# Editing a nanobody against SufE

The binder covers a patch of helices and adjoining loops on the Fe-S metabolism protein SufE from Opitutaceae, where nonpolar side chains lie among polar and charged ones. It is a nanobody (VHH) of 113 residues. Every structure and binding effect described here is predicted by computation, not measured.

Target sequence: MTVASKQARLVEDLGIIENAQERLAAVVDRARRLPPLGESERVEANRVTACVSAVWIVAARGDGGRLRLRSDADSPLVRGLVALLCEVYDGATPEDAAATEPDVLEQLGLLRDLTPTRRNGLAGARARIRELAAGLAG

Starting binder: QVQLQESGGGLVQPGGSLRLSCAASGTISSTDDMGWYRQAPGKERELVASIFSNGVKIYAESVEGRFTISRDNVKNTLYLQMNSLKPEDTAMYYCRDFDTGSWGQGTQVTVSS

Computed backbone of the complex, before any changes:
Amino acid sequence: MTVASKQARLVEDLGIIENAQERLAAVVDRARRLPPLGESERVEANRVTACVSAVWIVAARGDGGRLRLRSDADSPLVRGLVALLCEVYDGATPEDAAATEPDVLEQLGLLRDLTPTRRNGLAGARARIRELAAGLAG
Amino acid sequence: QVQLQESGGGLVQPGGSLRLSCAASGTISSTDDMGWYRQAPGKERELVASIFSNGVKIYAESVEGRFTISRDNVKNTLYLQMNSLKPEDTAMYYCRDFDTGSWGQGTQVTVSS
Repeated sequence: MTVASKQARLVEDLGIIENAQERLAAVVDRARRLPPLGESERVEANRVTACVSAVWIVAARGDGGRLRLRSDADSPLVRGLVALLCEVYDGATPEDAAATEPDVLEQLGLLRDLTPTRRNGLAGARARIRELAAGLAG
Repeated sequence: QVQLQESGGGLVQPGGSLRLSCAASGTISSTDDMGWYRQAPGKERELVASIFSNGVKIYAESVEGRFTISRDNVKNTLYLQMNSLKPEDTAMYYCRDFDTGSWGQGTQVTVSS
């Protein structure tokens, strides 16, 4: 699936939850089921430096040369939001991922009431995923 | 740098209640996002409850309906009200500031008849 089509599906599925705070709680809960990164992966080289709190993203080529993304964060809220960003990109070609800037968090109202610092950090996480995808492209 | 100090732990009978406190001091530069974790002997540390600056509260399924997280921003103190305590709730309880990654020293909760 392309990044754009994956985003449209996620917006539709999570948009069924009409209450914004319940929707955010569901996003955080989805991330609880994901395995944490190992200590050898929670290192400075994998940090998203735009985030004040600790956030890590690891990217690799998987089956068919498509992206496989994993992430972790100290804050459960940030972990949920970053995991959703990674989910939008996961399984896309590196070329599509590098060229696409999805607004899934905005469309789902997940950034409402967050501080500017938190919003800037999440924009940085999205930029980091695109940077990692670009490194894997070609 | 933030300093975190837990208190309020102790020995309590099943069905009882405790209120934990976590006093935050020092330089708190950018977040109201905090949580309570617990660790029983030989188990992994697990998130029990969290509270965020946007007002969202999130609980582990095992404590939902029994525990309540709250915060007093004037006193910079995080609370965990624990009701209907069970032996399975026995653990060392820690507070955490998510932005700095800082932990408190922990306070022991023991639920035993």

Numbering runs sequentially along each chain, with no antibody scheme. At the start, binder D33 and D99 form salt bridges with target R118, and binder R96 forms one with target D74. Binder L47, F52 and F98 gather around target P76, while N54, V56 and I58 in CDR2 reach target D113, Q21 and V28, respectively. Each trial edits the best design so far, called the parent, and is compared with it.

## 1. F52→L

F52→L, in CDR2, is predicted to be very harmful. The parent's phenylalanine rests against target P76 and L77, whereas the leucine variant has no reliable placement on the target. Leucine is still nonpolar, so the site probably needs the reach or flat face of an aromatic ring. F52 is kept.

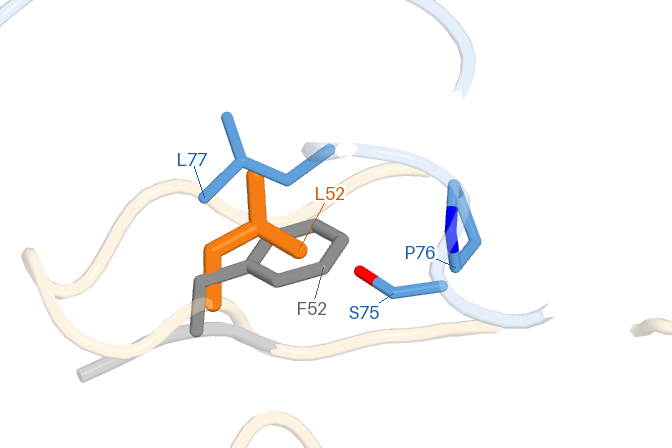
F52→L beside target S75, P76 and L77, with the old side chain in gray, the new one in orange and target residues in blue. Each close-up shows one of several predicted models, with close polar atoms joined by dashes; the text goes by what most predictions agree on, which may be fewer bonds.

## 2. S50→V/R96→Y

With S50→V/R96→Y, predicted binding is much weaker. Binder S50 only grazes target P76, while R96 in CDR3 lies against target D74 and pairs with its charge. The variant's bound position is uncertain. Tyrosine cannot replace that salt bridge, a plausible cause, but branched valine might also crowd P76. The two effects cannot be separated, and neither edit is kept.

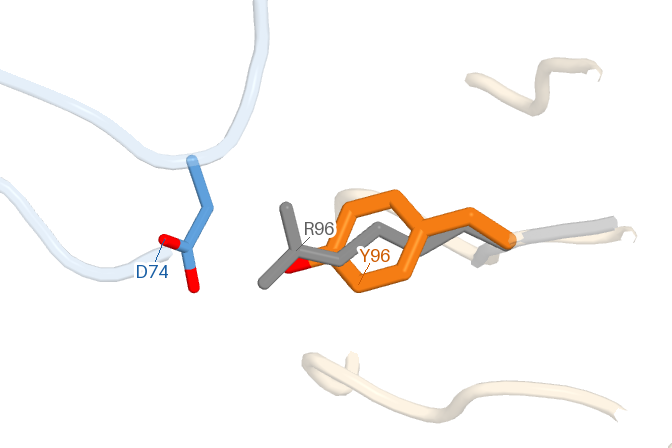
R96→Y near target D74, with the variant laid onto the parent's pose.

## 3. D33→A

D33→A, in CDR1, brings a large predicted loss. Alanine removes the carboxylate that pairs with target R118, and no dependable complex emerges. This suggests that the salt bridge helps anchor the binder. The parent stands.

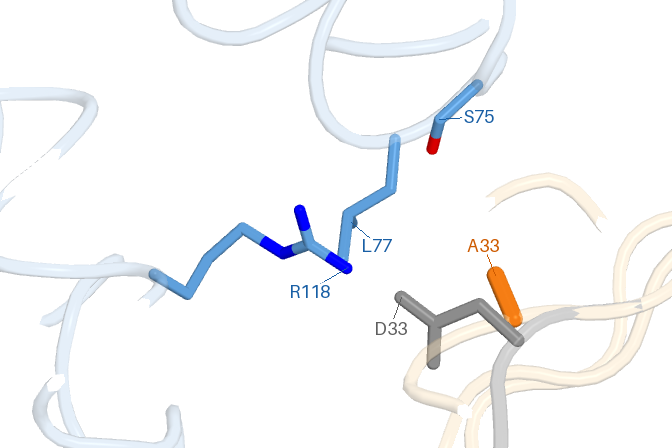
D33→A near target S75, L77 and R118, with the variant laid onto the parent's pose.

## 4. D99→A

The D99→A variant is predicted to bind far more weakly. In the parent, this CDR3 aspartate touches target V52 and forms a salt bridge with R118. Alanine is short and uncharged, and the variant cannot be placed with confidence. In this parent, the lost charge, the lost bulk beside V52 or both may matter. D99 stays.

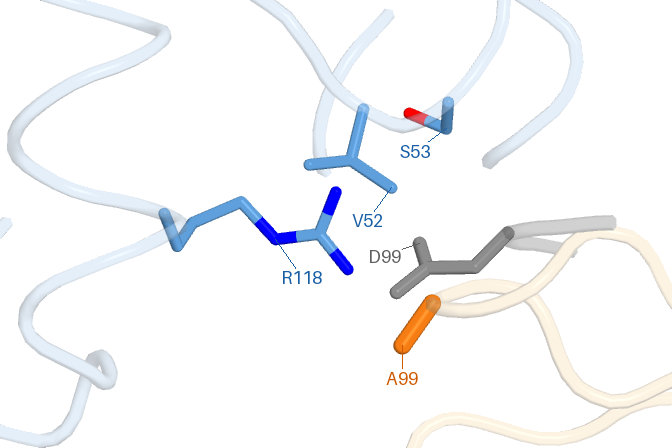
D99→A beside target V52, S53 and R118.

## 5. D33→E

D33→E is predicted to be harmless, though no improvement. Glutamate keeps the salt bridge to target R118, touches L77, and hydrogen-bonds to S75 and the L77 backbone. Nearby, binder D32 gains contact with target T115, including a backbone hydrogen bond, and binder F52 trades target P76 for L24. Either acid appears to serve here, and the added contacts bring no net benefit. The parent is retained.

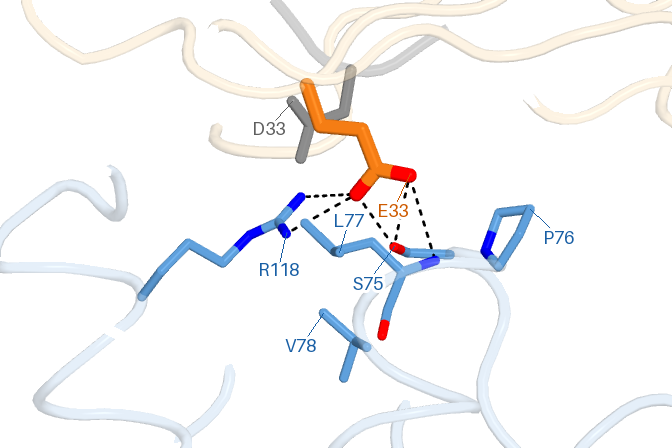
D33→E among target S75, P76, L77, V78 and R118.

## 6. N54→E/V56→F

The CDR2 pair N54→E/V56→F gives a predicted gain. Binder N54 touches target D113; E54 instead lies along L114 and T115, hydrogen-bonds to the T115 backbone and forms a salt bridge with R118. Binder D99 loses its own bridge to that arginine. At position 56, phenylalanine keeps valine's contact with target Q21 and extends to L24.

An acid suits the arginine and a larger nonpolar group suits the leucine, so either edit could contribute. Both are carried into the new parent.

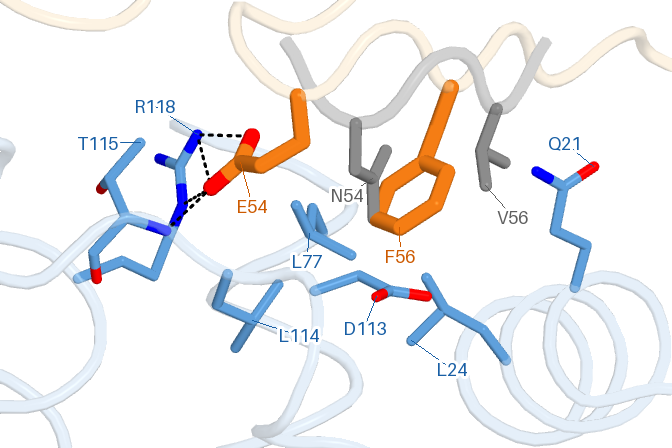
N54→E/V56→F with target Q21, L24, L77, D113, L114, T115 and R118.

## 7. D33→L

Predicted binding is far weaker with D33→L. Leucine is close to aspartate in size but cannot pair with target R118, and the variant finds no well-defined pose. Together with the alanine and glutamate results, this points to a need for negative charge at position 33, even with E54 also engaging R118. The edit is dropped.

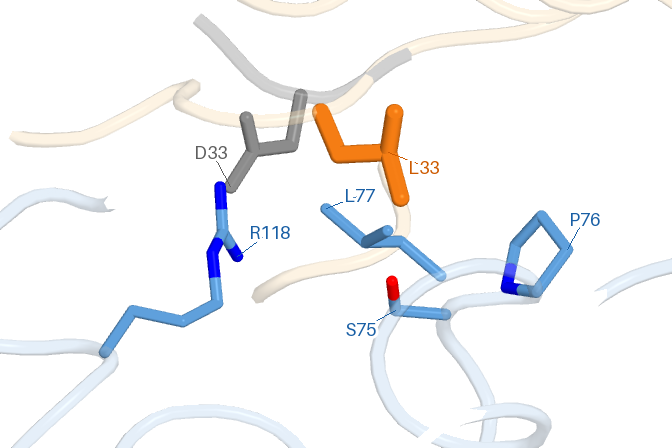
D33→L near target S75, P76, L77 and R118, with the variant laid onto the parent's pose.

## 8. F56→Y

F56→Y leaves predicted binding essentially unchanged. Both rings rest against target Q21 and L24, and the added hydroxyl makes no hydrogen bond to the target. The shared ring seems to supply the useful contact. The parent keeps F56.

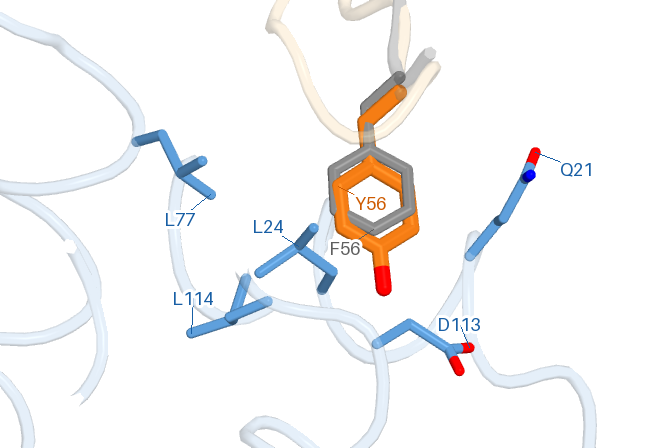
F56→Y beside target Q21, L24, L77, D113 and L114.

## 9. K57→I

K57→I, in CDR2, is predicted to be helpful. Neither the lysine nor the isoleucine makes lasting contact with the target, so the contacts do not explain the gain. An indirect effect on local shape or overall charge is possible but untested. The variant becomes the parent.

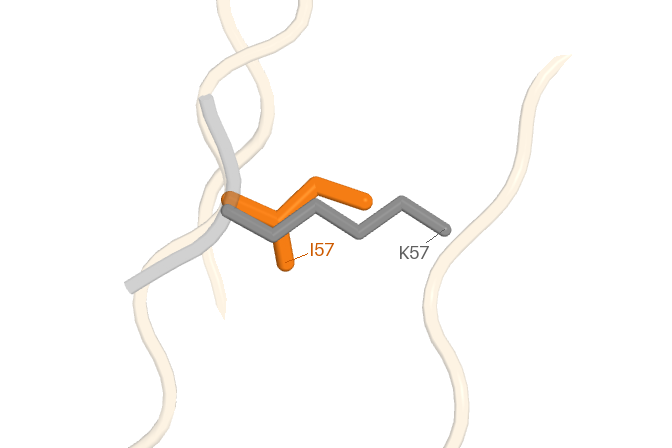
K57→I, with no target residue close enough to be drawn.

## 10. F56→D/G101→D

F56→D/G101→D produces a large predicted loss. In this parent, binder F56 covers target L24, and G101 in CDR3 just brushes target D74. The variant's placement is unreliable. One edit puts a charge where a ring meets leucine, and the other brings an acid close to another acid. Either could be responsible, and both are discarded.

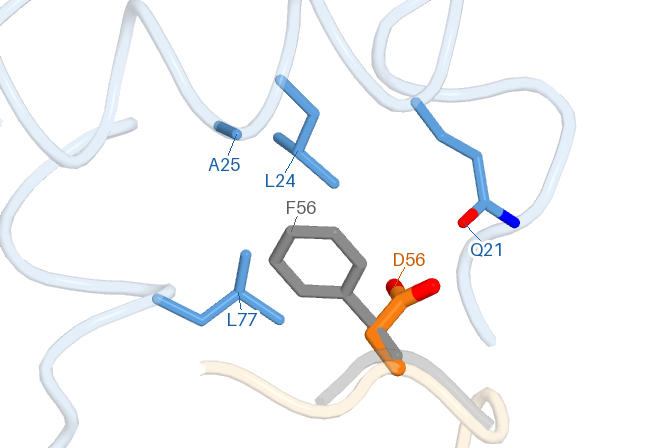
F56→D near target Q21, L24, A25 and L77, with the variant laid onto the parent's pose.

## 11. F52→Y

The F52→Y variant is predicted to bind more tightly. Tyrosine keeps the contact with target L77 and adds a hydrogen bond to its backbone. The contact with P76 goes, as does a hydrogen bond from binder S53 to target R118. Unlike leucine, tyrosine preserves the aromatic ring, and its hydroxyl probably adds enough to outweigh those losses. Y52 is carried forward.

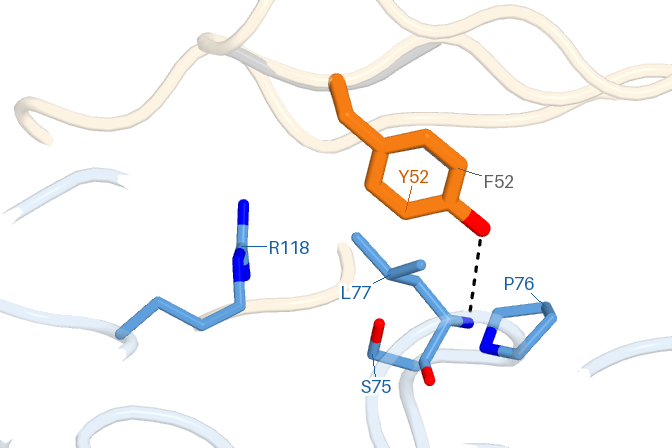
F52→Y beside target S75, P76, L77 and R118.

## 12. E54→D/F56→Y

E54→D/F56→Y is predicted to be harmful. The shorter D54 keeps the salt bridge to target R118, the hydrogen bond to the T115 backbone and the contact with L114, but no longer sits snugly against T115. Y56 still meets target Q21 and L24, and touches L114 where F56 touches L77.

Because F56→Y alone is neutral in trial 8, the shortened acid is the likelier cause. The parent has changed since then, however, so the tyrosine cannot be excluded. Neither edit is kept.

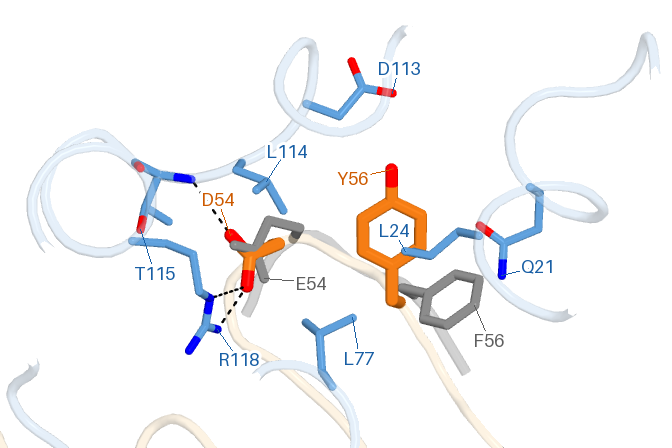
E54→D/F56→Y with target Q21, L24, L77, D113, L114, T115 and R118.

## 13. E54→W/F56→N

For E54→W/F56→N, predicted binding is much weaker. Tryptophan spreads over target L77, D113 and L114 but gives up glutamate's salt bridge to R118 and hydrogen bond to T115. Asparagine reaches only target Q21, losing the ring's contacts with L24 and L77. Binder D99 regains its bridge to R118, which evidently does not compensate. Both lost polar bonds and lost nonpolar contact may contribute. The parent is unchanged.

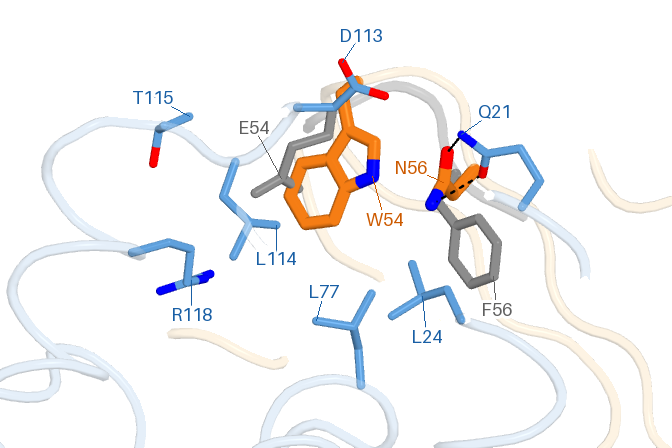
E54→W/F56→N with target Q21, L24, L77, D113, L114, T115 and R118.

## 14. D99→M

D99→M is predicted to be roughly neutral. In this parent, D99 touches target V52 without bridging to R118, and methionine preserves that contact. The contrast with trial 4 may arise because E54 now pairs with R118, making the charge at 99 dispensable. Alternatively, methionine may supply bulk that alanine lacks. With no gain, D99 remains.

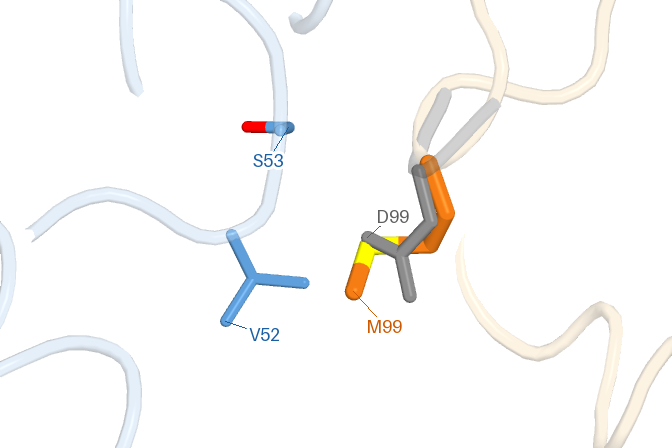
D99→M beside target V52 and S53.

## 15. D33→Y/E54→Q

D33→Y/E54→Q is predicted to be strongly harmful. The pair removes both acids that engage target R118, and the binder shifts position. Y33 meets target S75 and L77 and hydrogen-bonds to the L77 backbone, while Q54 makes no consistent contact with the target.

Binder D32 picks up R118, and Y52 exchanges its hydrogen bond to the L77 backbone for one to the T115 backbone, also touching L114. Binder L47 loses target P76, and F56 loses Q21. The substitute salt bridge apparently cannot make up for the original arrangement, though each edit's share is unknown. Neither is kept.

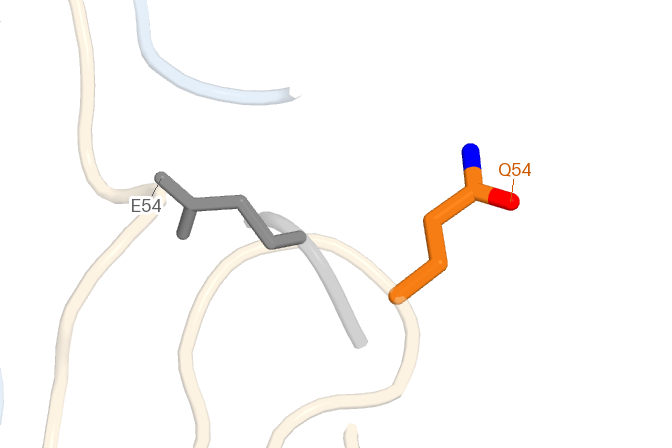
E54→Q, with the old binder laid onto the new pose and no target residue close enough to be drawn.

## The best design and what the target favors

The best design comes from trial 11 and carries F52→Y/N54→E/V56→F/K57→I. It is predicted to bind much more tightly than the starting binder, with a confidently modelled interface.

Final binder: QVQLQESGGGLVQPGGSLRLSCAASGTISSTDDMGWYRQAPGKERELVASIYSEGFIIYAESVEGRFTISRDNVKNTLYLQMNSLKPEDTAMYYCRDFDTGSWGQGTQVTVSS

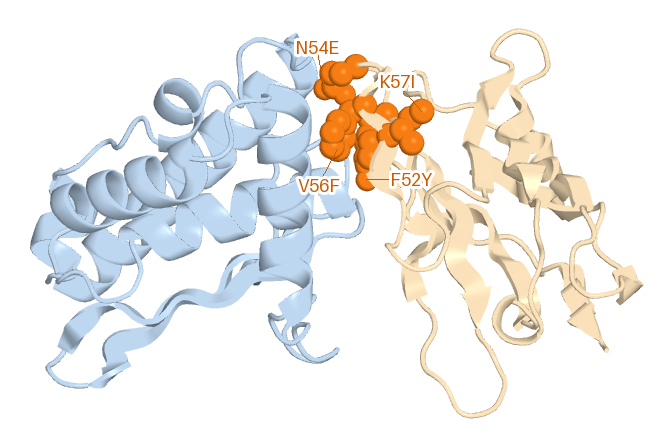
The whole final complex, with the target in pale blue, the binder in pale orange and the side chains that differ from the start as orange spheres.

The predictions favor acids around target R118. Binder position 33 accepts aspartate or glutamate, and glutamate at 54 also reaches the T115 backbone. They favor an aromatic ring at 52, preferably tyrosine, which bonds to the target L77 backbone. A ring at 56 covers target Q21 and L24, although the evidence for needing it, and for glutamate at 54, comes from paired edits.

Binder R96 complements target D74, with similar caution. Binder L47 and F98 against target P76, and I58 against V28, complete the interface but are untested. Isoleucine at 57 is favored for reasons the contacts leave open, and position 99 tolerates methionine beside target V52 in the final design.

The predictions argue against uncharged residues at 33, leucine at 52 and, at least in the starting design, alanine at 99. More tentatively, they disfavor shortening or neutralizing E54, small polar residues at 56, removing R96 and placing an acid beside target D74.